# Mutating an antibody Fv against a CopG domain protein

The target was the ribbon-helix-helix protein CopG domain-containing protein.

Target sequence: MRNLQVLLSEEEHKGLEKRAETEGLPLSVYVRSLLLGDEDEFSAAYKEALARVTALAPGTEFNLKSLFGTDWTQSRGTKLTLGRTFYEMVRSSAVPTVKALGKDSSNIMQYKRL

Starting Fv, with VH and VL each numbered sequentially: VH: QVQLQESGPGLVKPSETLSLTCTVSGFLVSKRNWHWVRQAPGKGLEWLGVIFKSGDTEYNTPFTSRLTISVDTSKNQFSLKLSSVTAADTAVYYCARSYFSPMDHWGQGTLVTVSS VL: EIVLTQSPDFQSVTPKEKVTITCRASQSIFPVLHWYQQKPDQSPKLLIKHILYLQSGIPSRFSGSGSGTDFTLTINSLEAEDAATYYCQQAYEWPLTFGQGTKLEIK

All structures and binding effects described here were computed rather than measured.

## Mutant 1

Here VH K31H with VL F30V, V32Y and W94T sharply lowered predicted binding. In the parent sequence, VH K31 formed a salt bridge with target E39, VL F30 lay against target L56 and T60, and VL W94 against target T70. The mutant could not be placed reliably. Lost charge, lost aromatic surface or crowding by the tyrosine could each have contributed.

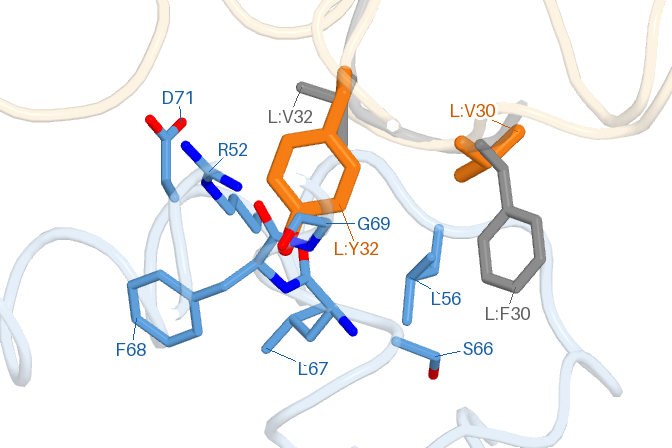
VL F30V and V32Y overlaid on the parent pose near target R52, L56 and L67, with old side chains gray, new ones orange and target residues blue. The close-ups each come from a single predicted structure, whose polar contacts are dashed; the discussion ignores those that don't recur across predictions.

## Mutant 2

Note that VL Y92I was expected to weaken the complex greatly. VL Y92 had shared a backbone-to-backbone hydrogen bond with target T70, and no dependable pose emerged without it. Isoleucine has the same backbone groups, but branches close to the main chain and may have distorted the CDR-L3 loop.

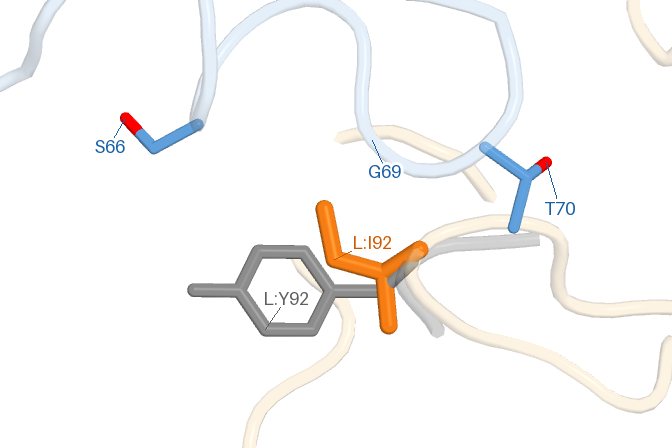
VL Y92I beside target S66, G69 and T70.

## Mutant 3

With VL Y92F, predicted affinity was roughly maintained, and the parent sequence was kept. Phenylalanine only grazed target S66, G69 and T70, without the backbone hydrogen bond. Taken with the isoleucine result, this suggested that the aromatic ring mattered more than its hydroxyl.

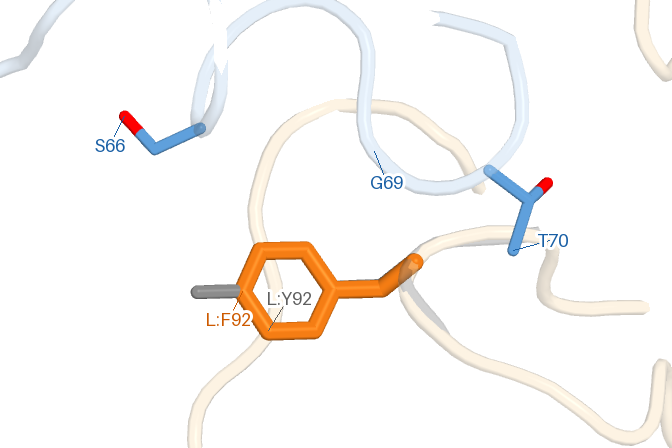
VL Y92F beside target S66, G69 and T70.

## Mutant 4

Modeling suggested that VH R32I, F52Y and S101T with VL L52I greatly loosened binding relative to the parent sequence. VH S101 had hydrogen-bonded to target D71 through both backbone and side chain. VH F52 had rested on target T73 and VL L52 on target A55, while VH R32 had no lasting contact. Threonine's extra methyl may have fitted poorly, but the pose was uncertain and no mutation could be singled out.

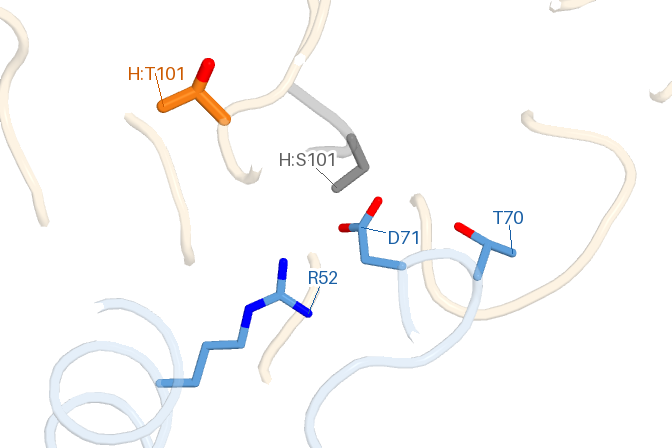
VH S101T overlaid on the parent pose near target R52, T70 and D71.

## Mutant 5

Here VH F100N and S101H with VL H50D and Y53W cut predicted binding steeply. VH F100 had nestled among target A44, E48, F68 and D71. VL H50 had hydrogen-bonded to target E48, and VL Y53 to the backbone of target A51. No trustworthy pose remained. Aspartate may have repelled the glutamate, and tryptophan lacked tyrosine's hydroxyl.

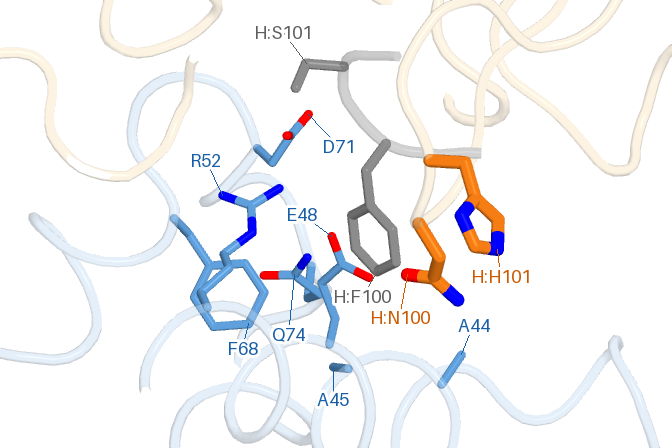
VH F100N and S101H overlaid on the parent pose near target E48, F68 and D71.

## Mutant 6

VH Y99F and F100R with VL H50E and W94Q were expected to weaken the complex severely. The original rings had met target A44, E48 and T70, among others, and their replacements could not be positioned with confidence. An acid at VL 50 again risked repelling target E48, though its effect was not isolated.

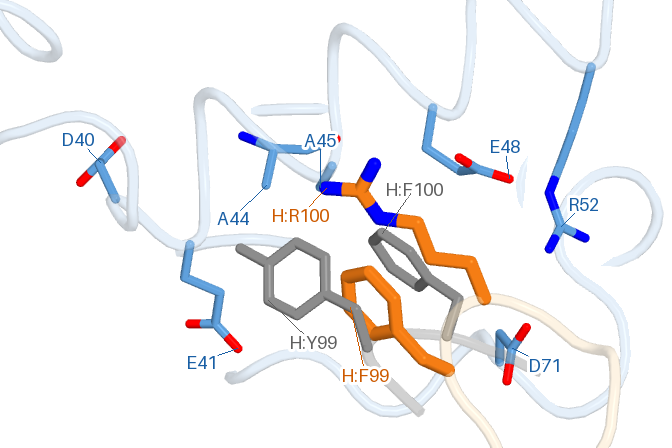
VH F100R and Y99F near target A44, E48 and D71.

## Mutant 7

With VH F100T and VL F30L, predicted affinity held about steady, and neither was carried forward. Threonine kept only target D71 among its predecessor's packing partners, while leucine kept target L56 and traded T60 for S66. VH Y99 also stopped packing against target A44, and VL H50 against target R52. Apparently neither phenylalanine was essential.

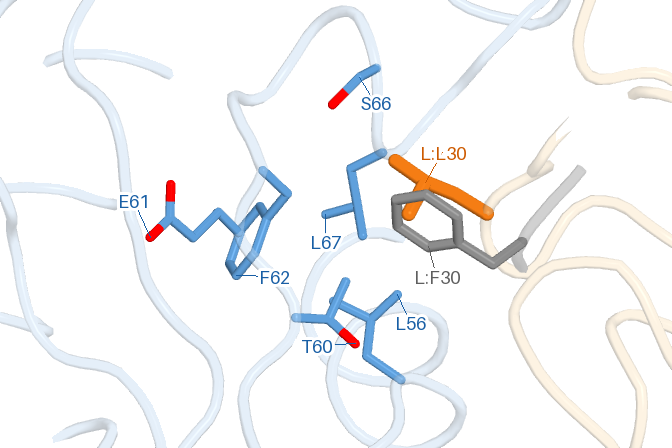
VL F30L near target L56, T60 and S66.

## Mutant 8

Modeling suggested that VL L96S loosened binding relative to the parent sequence. Leucine had pressed against target T70, and the serine mutant had no clear binding orientation. A small polar side chain probably offered less cover for threonine's methyl group, or less support for CDR-L3.

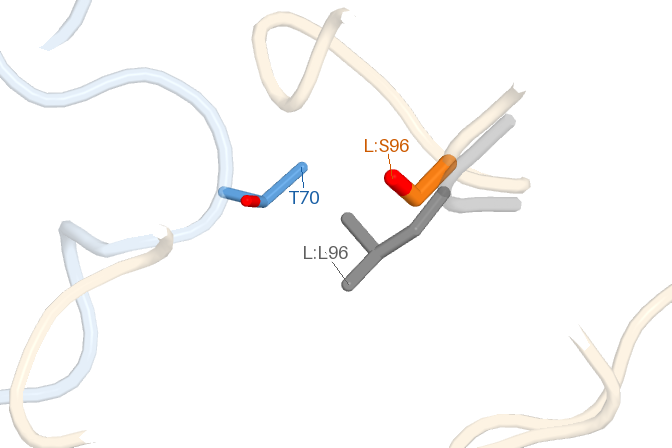
VL L96S beside target T70.

## Mutant 9

Here VH F100A with VL L52M greatly lowered predicted binding. Alanine removed the ring lying against target A44, E48, F68 and D71, while flexible methionine replaced the leucine on target A55. The new arrangement was unresolved. Since threonine had been tolerated at VH 100, losing the ring seemed an incomplete explanation: alanine may have been too small, or methionine unsuitable.

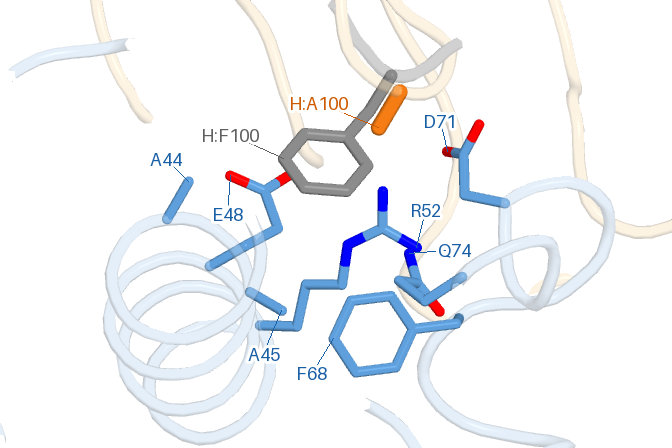
VH F100A overlaid on the parent pose near target A44, E48, F68 and D71.

## Mutant 10

Note that VL L52I was expected to strengthen the complex, and it entered the parent sequence. Leucine had packed against target A55 alone, whereas isoleucine reached T54 too. VL F30 also gained contact with target S66. Branching nearer the backbone probably fitted this helix surface better. The result also pointed to the VH mutations as the likelier trouble in mutant 4.

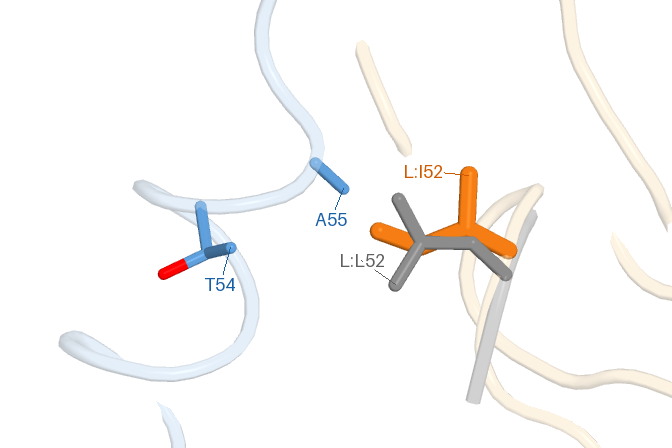
VL L52I beside target T54 and A55.

## Mutant 11

With VH S101Q and VL Y53R, Y92L and E93V, predicted affinity worsened greatly. VH S101, VL Y53 and VL Y92 had hydrogen-bonded to target D71, A51 and T70, respectively, while VL E93 only brushed target T70. No convincing pose was found. Losing both tyrosines or enlarging VH 101 were plausible causes.

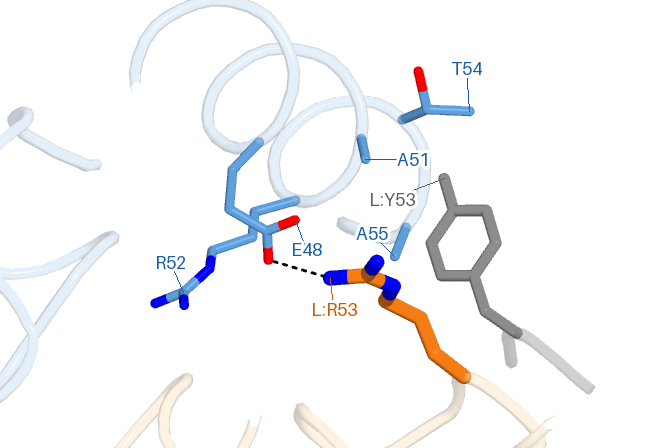
VL Y53R near target E48, A51 and T54.

## Mutant 12

The modeled complex suggested that VH Y99F with VL F30Y, Y92K and L96I loosened binding. VH F99 still met target A44. VL Y30 gained hydrogen bonds to the target backbone at A55 and A57, and VL K92 gained one at target S66 while keeping its bond to target T70. Both stopped packing against target S66, however, and VL I96 lost steady contact. The new bonds may not have repaid the lost packing and the cost of stripping water from polar groups.

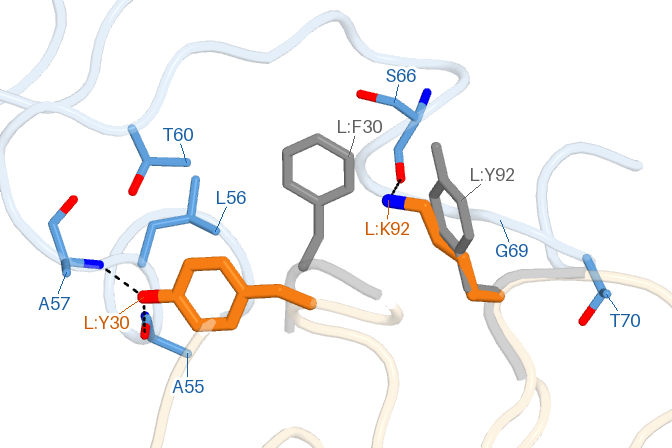
VL F30Y and Y92K near target A55, A57, S66 and T70.

## Mutant 13

Here VH F100T with VL P31A raised predicted binding, and both joined the parent sequence. Threonine kept target D71 but gave up E48 and F68, and alanine only skimmed target R52 and L56, where proline had packed. VL Y92 gained target G69, while VH Y99 lost target A44 and VL L96 lost target T70. These contacts did not explain the gain. Removing proline may have let CDR-L1 settle differently, but neither mutation was tested alone.

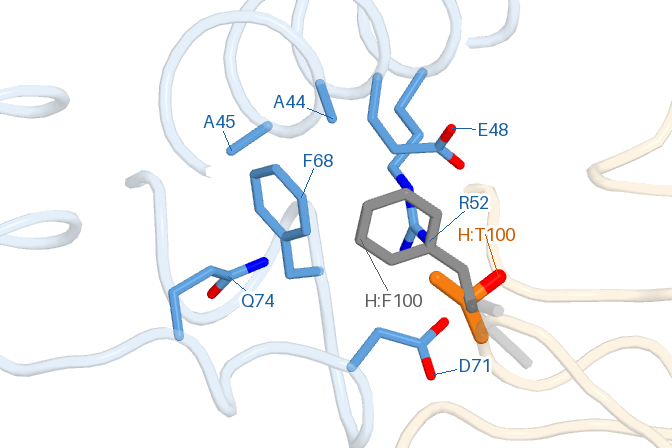
VH F100T near target E48, F68 and D71.

## Mutant 14

VL F30S, V32I, I51S and Y53L were expected to weaken the complex drastically. VL F30 had covered target T60, F62 and S66, and VL Y53 had both packed against and hydrogen-bonded to target A51. The other two had made only glancing contact. The mutant's placement was doubtful, but losing hydrophobic bulk at VL 30 and the hydroxyl at VL 53 could have been costly.

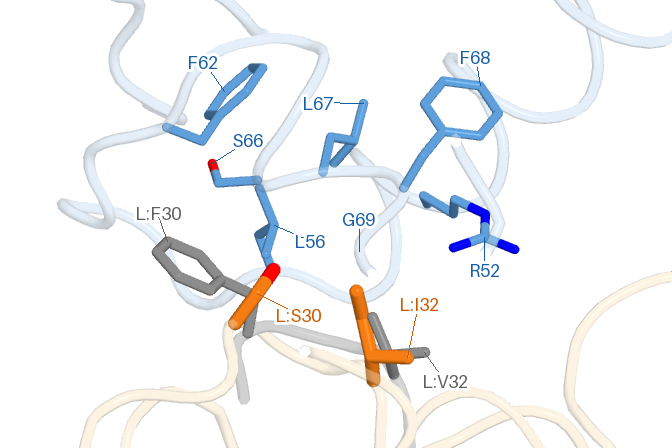
VL F30S and V32I near target R52, F62 and S66.

## Mutant 15

With VH S101G and VL F30L, V32N and E93D, predicted affinity improved, and all were kept. Where valine had made only faint contact, VL N32 hydrogen-bonded to target R52 and the S66 backbone, a role suited to an amide that both accepts and donates. VL L30 packed only against target S66, and VL D93 stayed peripheral.

Glycine gave up the bonds to target D71, and VH T100 shifted from that residue to target E48, its backbone bonding to target R52. VH F52 regained target T73, while VL H50 lost a bond to target R52 and VL Y92 left target G69. The new polar contacts may have outweighed the losses, though no single mutation could be credited.

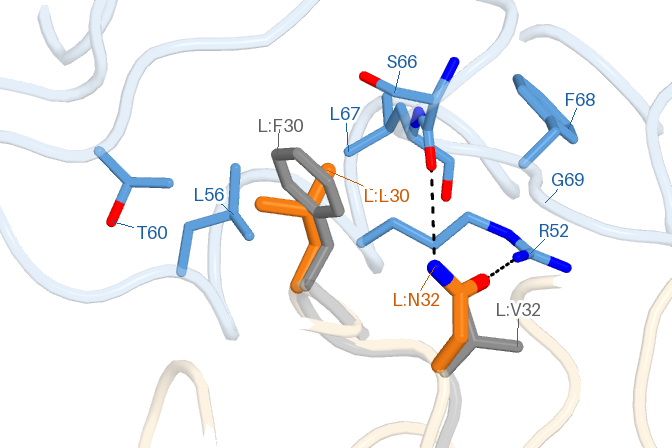
VL F30L and V32N near target R52, L56 and S66.

## What the predictions favored

Mutant 15 was the best design overall, with far better predicted binding than the start and a confidently modeled interface. It carried VH F100T and S101G with VL F30L, P31A, V32N, L52I and E93D.

Final sequence: VH: QVQLQESGPGLVKPSETLSLTCTVSGFLVSKRNWHWVRQAPGKGLEWLGVIFKSGDTEYNTPFTSRLTISVDTSKNQFSLKLSSVTAADTAVYYCARSYTGPMDHWGQGTLVTVSS VL: EIVLTQSPDFQSVTPKEKVTITCRASQSILANLHWYQQKPDQSPKLLIKHIIYLQSGIPSRFSGSGSGTDFTLTINSLEAEDAATYYCQQAYDWPLTFGQGTKLEIK

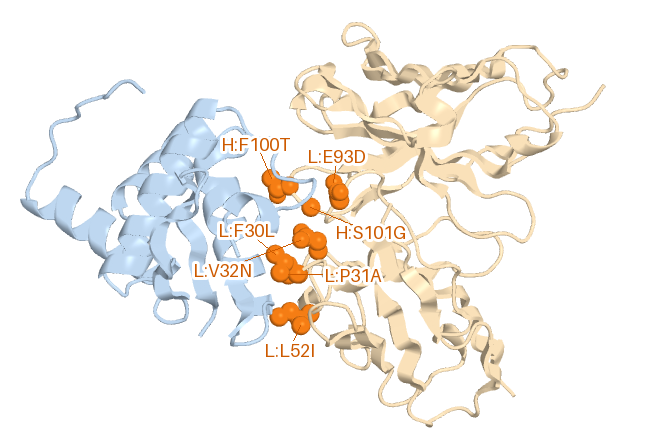
The whole final complex, with the target pale blue, the binder pale orange and side chains differing from the start as orange spheres.

VL carried most of the modeled interface. Along the target helix, the predictions favored isoleucine at VL 52 against target A55, the only gain traced to one mutation. They also favored keeping tyrosine at VL 53 for target A51, with VL H50 hydrogen-bonding to target E48 and framework VL K49 forming a salt bridge to it.

Around target S66 to T70, the favored arrangement had a hydrophobic side chain at VL 30, an amide at VL 32 that also reached target R52, and an aromatic ring at VL 92. The backbones of VL A91 and Y92 bonded to target T70, with nonpolar VL W94 and L96 packed against it. VH contributed F52 against target T73, and a compact T100 and G101 near target E48 and R52.

The predictions disfavored isoleucine at VL 92 and serine at VL 96. Less certainly, because they appeared only in combinations, they also disfavored acids at VL 50, replacements for VL Y53 and side chains larger than serine at VH 101.